The binder covers a largely helical, acidic surface of its target, an Immunity protein 30 domain-containing protein from Bacillota. Aspartates and glutamates lie among tyrosines there, alongside a nonpolar patch of proline, valine and methionine.

The target sequence is: MFKELDNLLSAETTVDSWYDDGCVIASEILSEFSSSDWDILSNQVLSKPIEWQRKIAYCLDNKCSVHELNILISLLSTNDEELFEICIDTLRSYSSQESKNMILDNPQILQRVNDLLPTASIPVRKMLEDFLAKIRS

The starting design is a 63-residue minibinder: SPAEEARNIYKFLQRRLRKEARLRVQSLAEEFGLSPEEKERQRQIYLAQVKAALRRIAAFLAQ

The predicted pose of the binder on its target:
Amino acid sequence: MFKELDNLLSAETTVDSWYDDGCVIASEILSEFSSSDWDILSNQVLSKPIEWQRKIAYCLDNKCSVHELNILISLLSTNDEELFEICIDTLRSYSSQESKNMILDNPQILQRVNDLLPTASIPVRKMLEDFLAKIRS
Amino acid sequence: SPAEEARNIYKFLQRRLRKEARLRVQSLAEEFGLSPEEKERQRQIYLAQVKAALRRIAAFLAQ
């Protein structure tokens, strides 16, 4: 299943094709991942091109599993501001206390969100504020 | 630049609106036990609404 995902994420797509259809296909592939598939993904995700990383970050709320969350947490170390925004927005789907504890175990995440608030556009700032509110609840 | 900022705002909003639609369809499918065909029909309805909203957003940002 990992190779199938890799082929999908590596393909050139339009923005509309990816967000309308491609991400649905990616979520279906992820739903069939074995433990071995998750291990391969975990070992390779940070070596993938930035567009590959942005695509998967958008889809990692399929089951909101520990596997998906660990990938998101690793991607949050990125220097790419768009990828960081996508990851935080995806994390807003994670509601379990276990997920919140895992996020809070990485305090640099909240620090970077707070650092972005003063300069974020209004829609981005509202998203970031919602994330912070959910983590605290 | 103002054009770059408008493009970035549009990119963020289109991602958010599509994700909201997907999550809402997933919630409906779970609550009502939708078949795959019913879930796909709902997805298309919500995506049409998203695209209509995005046309209005693009027009606003072009002002």

The binder's first helix supplies most of the interface, while its second reaches the target around Asp20. All structures and binding effects described here are computed, and none has been measured. Each mutant is built from, and compared with, the best design so far, called the template.

## Mutant 1: K11E/R22K

When K11E/R22K is introduced, the predicted complex is weaker. In the binder's first helix, Lys11 forms a salt bridge with target Glu82, whereas Glu11 finds no lasting partner. Lys22 preserves the bridge that Arg22 makes to target Asp61. Reversing a charge next to an acid is the likelier cause, although neither mutation is tested alone. The template stays.

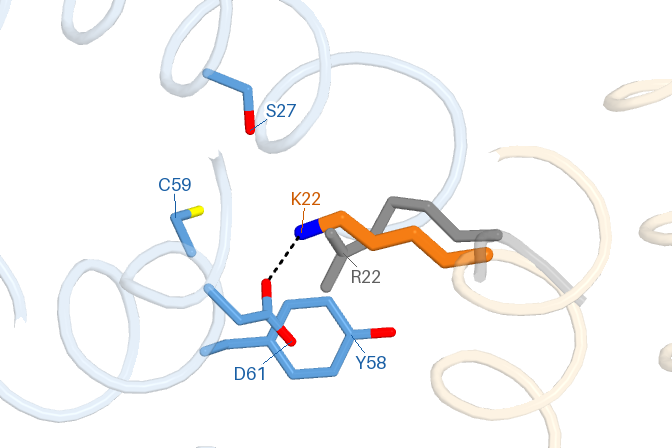
R22K, with the old side chain in gray, the new one in orange, and target Ser27, Tyr58, Cys59 and Asp61 in blue. Only one of the repeated predictions is pictured each time, with dashes for its possible hydrogen bonds; a bond that most other predictions lack is treated as absent in the text.

## Mutant 2: R15Y

The calculations indicate that R15Y strongly disfavors complex formation. Binder Arg15, midway along the first helix, rests against target Tyr19 and Ile86, has a backbone hydrogen bond with Tyr58, and pairs with Glu82 and Glu85. Tyrosine still packs into this site but loses the hydrogen bond and salt bridges, suggesting that filling the space is not enough. Arginine is retained.

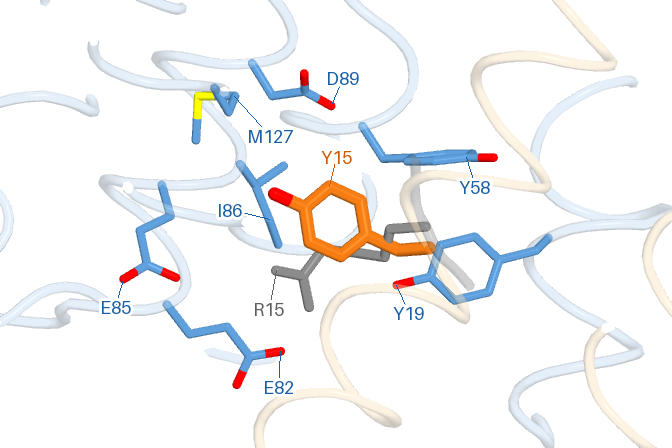
R15Y among target Tyr19, Tyr58, Glu82, Glu85, Ile86 and Asp89.

## Mutant 3: R15E

Within the binder, the R15E change sharply decreases predicted affinity. The mutant cannot be placed reliably on the target, so there are no new contacts to read. Repulsion is a reasonable inference, since a carboxylate replaces the positive group that pairs with target Glu82 and Glu85. The mutation is dropped.

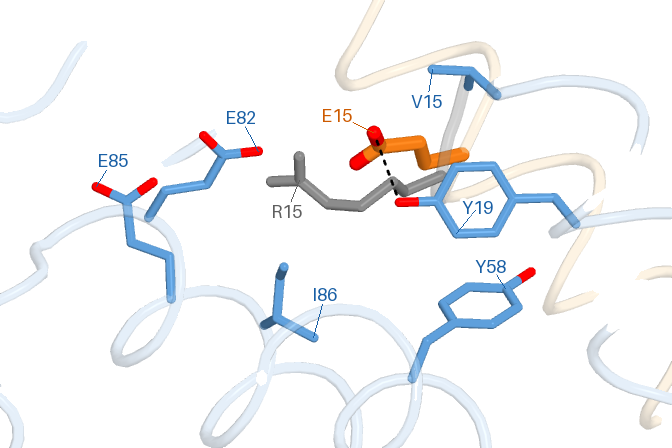
R15E with target Tyr19, Tyr58, Glu82, Glu85 and Ile86.

## Mutant 4: R43L

With R43L in place, the modelled complex is weaker. From the binder's second helix, Arg43 hydrogen-bonds to the backbone of target Asp20, pairs with Asp21 and leans on Val24. Leucine, shorter and nonpolar, maintains none of this. Binder Lys19 and Arg22 also lose their links to target Thr90 and Asp61, respectively, so Arg43 may help seat the first helix too. It stays in the template.

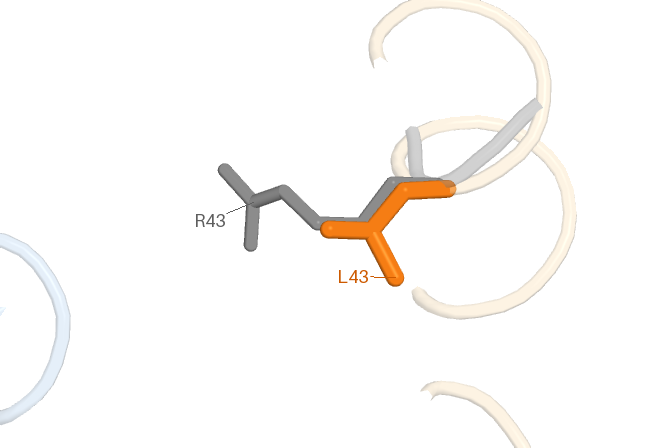
R43L, with the old binder superimposed on the new pose and no target residue near enough to draw.

## Mutant 5: L47Y

The calculations find L47Y roughly neutral toward complex formation. Leu47, on the binder's second helix, only grazes target Asp20, and the larger tyrosine packs against it. Added contact need not mean added stability, and a ring against a charged side chain probably offers little. Leucine is kept.

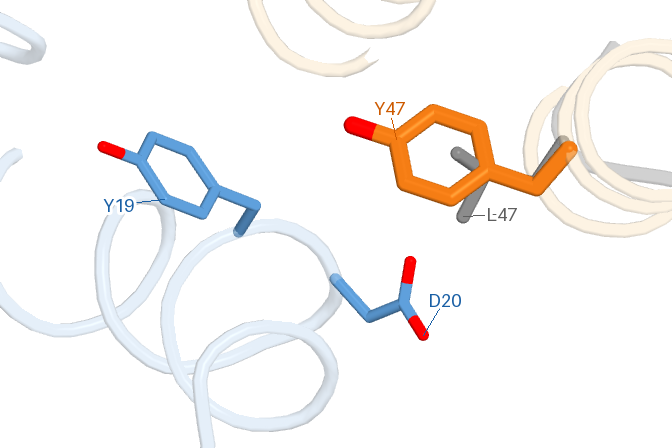
L47Y beside target Tyr19 and Asp20.

## Mutant 6: K19L/L23N

The K19L/L23N change greatly lowers the binder's expected affinity. In the first helix, Lys19 packs against and hydrogen-bonds with target Tyr58, pairs with Asp61 and hydrogen-bonds to Thr90. Binder Leu23 merely brushes target Ser93. No trustworthy arrangement emerges for the mutant. Losing the lysine's well-connected amino group seems the main problem, but Asn23 could contribute, and both mutations are discarded.

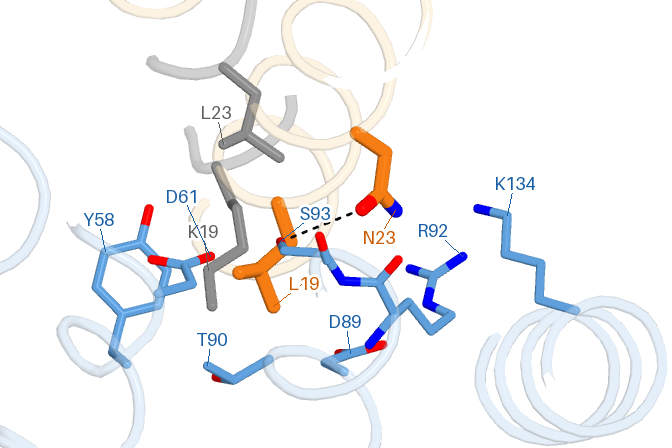
K19L/L23N with target Tyr58, Asp61, Thr90 and Ser93 among the surrounding residues.

## Mutant 7: F12Y

When F12Y is introduced, the predicted complex is tighter. Phe12, in the binder's first helix, lies on the nonpolar patch of target Pro123, Val124 and Met127, and tyrosine keeps the same partners. The contacts therefore do not explain the gain, though the hydroxyl may suit the patch's polar border. This mutant becomes the template.

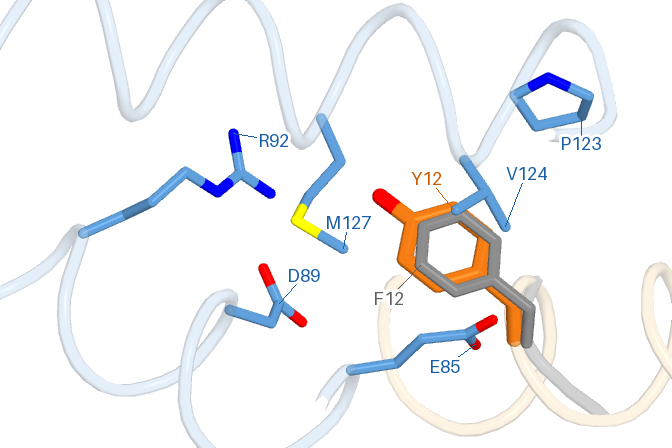
F12Y with target Pro123, Val124 and Met127, and nearby Glu85, Asp89 and Arg92.

## Mutant 8: R16A

By calculation, R16A heavily disfavors the complex. In the current template, Arg16 of the binder's first helix packs against target Asp89 and forms a salt bridge with it, while sitting close to the target's positive Arg92. Alanine removes attraction and repulsion alike, leaving no stable contact. The interaction with Asp89 apparently outweighs the cost of the neighboring like charge, and Arg16 stays.

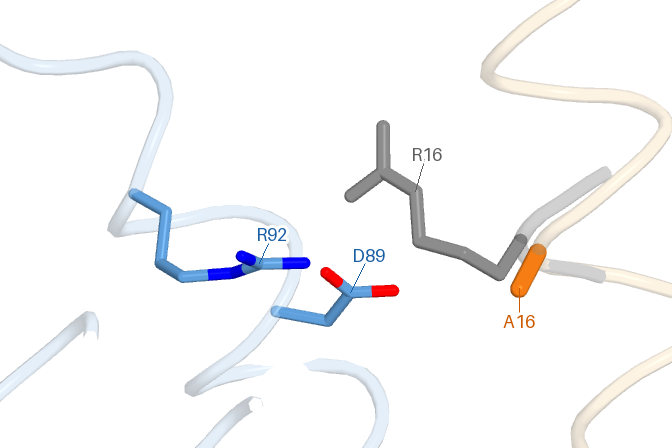
R16A beside target Asp89 and Arg92.

## Mutant 9: Y12D

Within the binder, Y12D causes a large fall in predicted affinity. Aspartate still touches target Pro123 and Val124 and gains a hydrogen bond to Ser121, but it loses Met127 and brings negative charge near Glu85. Binder Ile9 also leaves target Ser121, and binder Arg16 loses its bridge to target Asp89. A hydrogen bond seems poor compensation for the lost ring and the repulsion. Tyr12 remains.

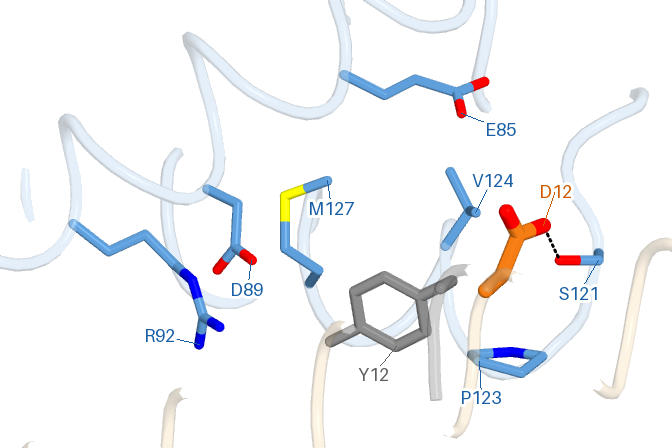
Y12D with target Glu85, Ser121, Pro123, Val124 and Met127.

## Mutant 10: R18M/R22Q

Once R18M/R22Q is introduced, the modelled complex is tighter. Both sites are in the binder's first helix. Met18 keeps the packing against target Tyr19 but gives up arginine's salt bridges to Asp16 and Asp20. Gln22 loses the bridge to target Asp61 and only skims Tyr58.

Meanwhile, binder Arg15 trades target Glu82 for Asp89 and loses its Tyr19 packing and backbone hydrogen bond with Tyr58, and binder Lys11 comes near the target's like-charged Arg54. These contacts give no simple explanation. Salt bridges must repay the cost of taking water away from their charges, and those at 18 and 22 may have earned little. Both mutations enter the template, their separate effects unknown.

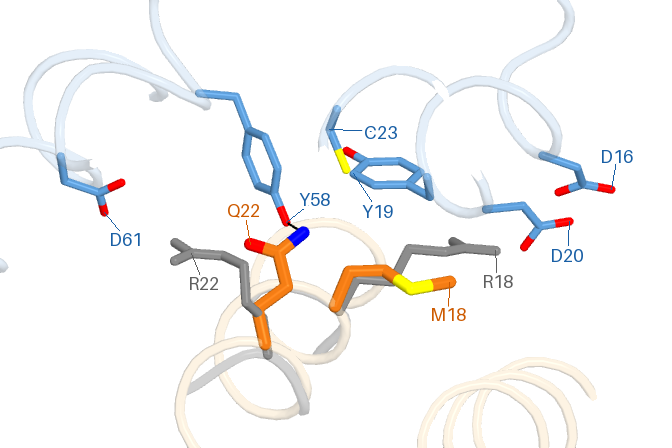
R18M/R22Q with target Asp16, Tyr19, Asp20, Tyr58 and Asp61.

## Mutant 11: E5F

The calculations indicate that E5F strongly disfavors binding. Glu5, near the start of the binder's first helix, has no persistent target contact, and phenylalanine hardly reaches target Ser121. So little contact does not account for so large a loss. Glutamate often stabilizes the beginning of a helix, which might matter here, and it is retained.

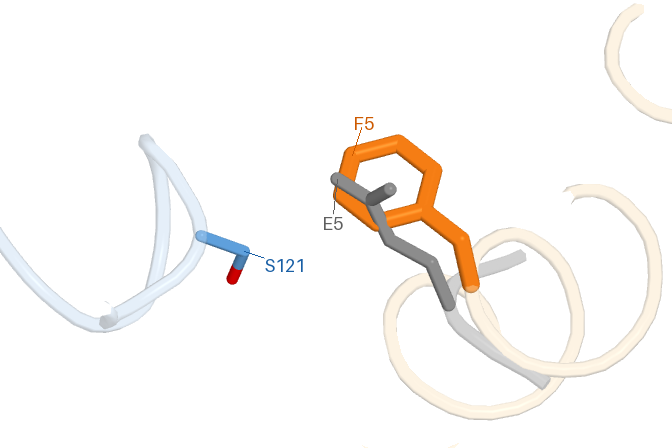
E5F near target Ser121.

## Mutant 12: I9F

The I9F change steeply reduces the binder's computed affinity. Ile9, a helical turn further along, rests against target Ser121. With phenylalanine there, the binder has no dependable position on the target. The rigid ring may be too large for the space that isoleucine occupies, and the template is unchanged.

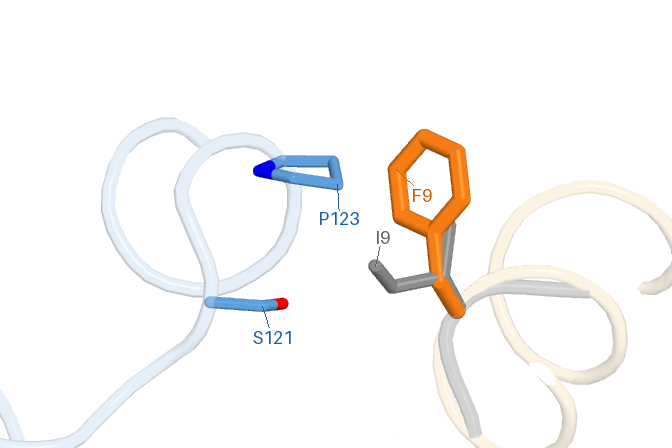
I9F, overlaid on the earlier design's pose, with target Ser121 and Pro123.

## Mutant 13: R15Q

When R15Q is introduced, the predicted complex is far weaker. In this template, binder Arg15 lies against target Tyr58 and Ile86 and pairs with Asp89. Glutamine is polar but neutral, and the mutant's placement is uncertain. Aromatic, acidic and amide replacements have now all fared badly, which points to a need for a long, positive side chain. Arg15 is kept.

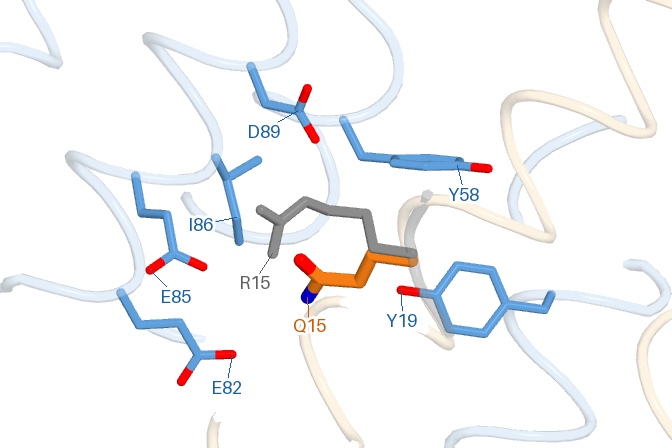
R15Q, overlaid on the earlier design's pose, with target Tyr58, Glu82, Glu85, Ile86 and Asp89.

## Mutant 14: Q26R

According to the calculations, Q26R favors complex formation. Gln26, late in the binder's first helix, has no regular partner on the target. Arginine reaches further and hydrogen-bonds to the backbone of target Asp61 and Asn62, while binder Lys19 gains packing against Asp61. Loops often leave backbone carbonyls available, which probably makes this one a good match for a long hydrogen-bond donor. Arg26 joins the template.

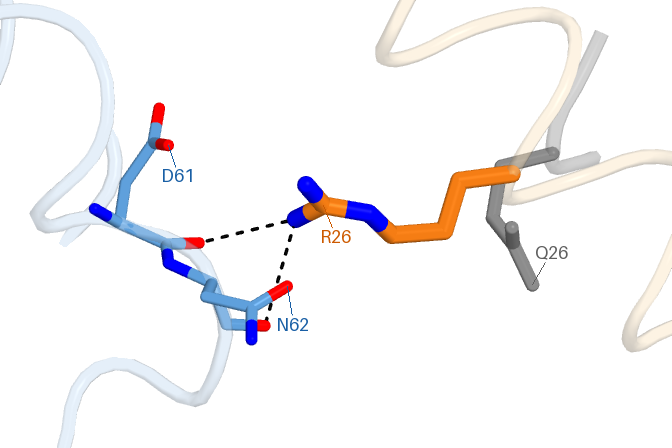
Q26R beside target Asp61 and Asn62.

## Mutant 15: Y12W/R16M

Within the binder, Y12W/R16M decreases predicted affinity. Trp12 keeps target Val124 and Met127 but leaves Pro123 and lies against Glu85 and Asp89. Met16 holds no contact in place of arginine's bridge to target Asp89, and binder Arg15 switches from Asp89 to Glu82. Losing the bridges to Asp89 plausibly hurts, in line with R16A, but tryptophan's own effect cannot be separated out. Neither mutation is kept.

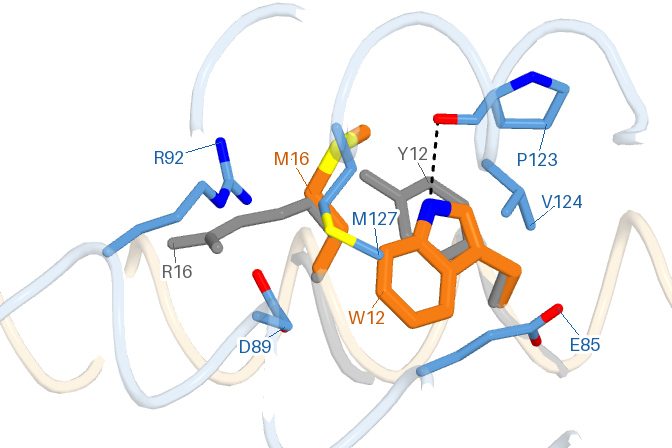
Y12W/R16M with target Glu85, Asp89, Arg92, Pro123, Val124 and Met127.

## Mutant 16: M18I/R26W

With M18I/R26W, the modelled complex is much weaker. Binder Ile18 packs against target Tyr19 as methionine does, but Trp26 loses arginine's hold on the backbone of target Asp61 and Asn62. Binder Arg15 also rearranges, exchanging target Asp89 for Glu85, and binder Lys19 stops packing against Asp61. The lost loop bonds are a likely cause, although isoleucine, whose branching suits helices less well, may share the blame. The template stands.

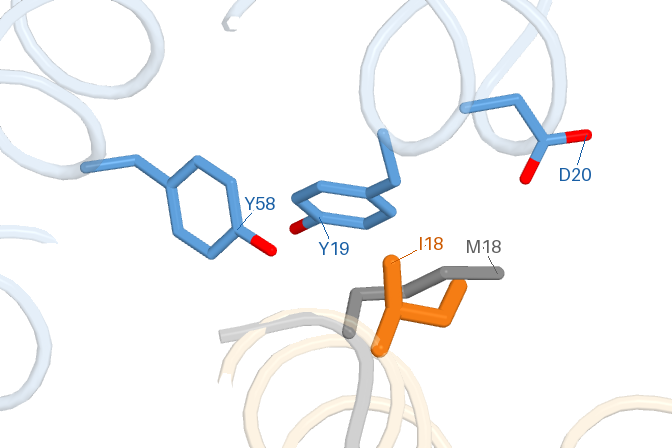
M18I with target Tyr19, Asp20 and Tyr58.

## Mutant 17: Y12E/K51R

The calculations show Y12E/K51R strongly disfavoring the complex. In the template, Tyr12 covers the target's nonpolar patch, and Lys51 on the second helix pairs with target Asp20. The mutant yields no credible binding geometry. Because K51R preserves charge while Y12E resembles Y12D, the acid at position 12 is the stronger suspect. Both mutations are set aside.

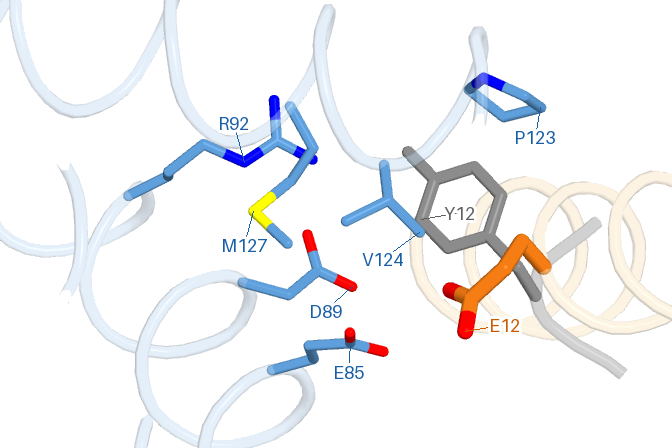
Y12E with target Glu85, Asp89, Pro123, Val124 and Met127.

## Mutant 18: M18Y

The M18Y change leaves the binder's expected affinity about the same. Tyrosine, like methionine, rests against target Tyr19 and finds no further partner. The site appears to accept a ring without rewarding it, and Met18 stays.

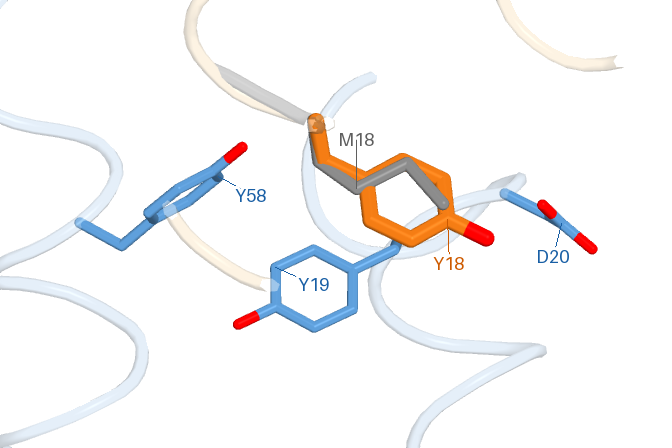
M18Y with target Tyr19, Asp20 and Tyr58.

## The final design and what the target wants

The best design is mutant 14, which carries F12Y/R18M/R22Q/Q26R and is predicted to bind far better than the starting design, with a confidently modelled interface.

Its sequence is: SPAEEARNIYKYLQRRLMKEAQLRVRSLAEEFGLSPEEKERQRQIYLAQVKAALRRIAAFLAQ

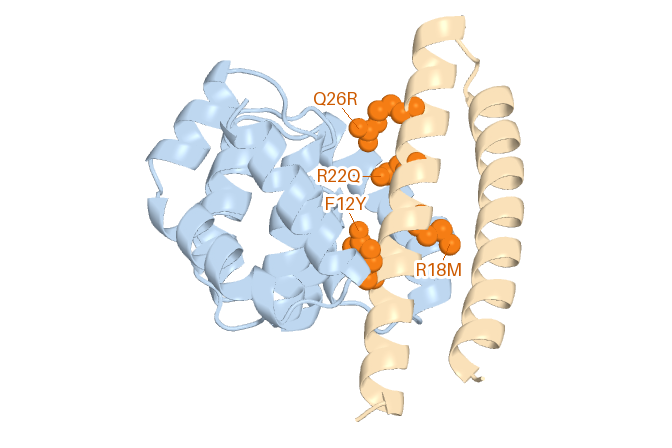
The whole final complex, with the target in pale blue, the binder in pale orange, and side chains that differ from the start as orange spheres.

The predictions favor long, positive side chains at particular binder positions. Arg15 and Arg16 face target Asp89, Arg26 reaches the backbone of the target's Asp61 and Asn62, and Arg43 ties the second helix to target Asp20 and Asp21. Binder Lys11 and Lys19, paired with target Glu82 and Asp61 respectively, also look worth keeping, though that evidence comes from double mutants. Positive charge is not needed everywhere: with glutamine at 22, either methionine or tyrosine serves at 18 against target Tyr19.

Over target Pro123, Val124 and Met127, the predictions favor an aromatic ring at binder position 12, tyrosine ahead of phenylalanine, with Ile9 alongside. They argue against acids at binder positions 12 and 15, and probably 11, against phenylalanine at 5 or 9, and against trading the arginines at 15, 16 and 43 for neutral side chains.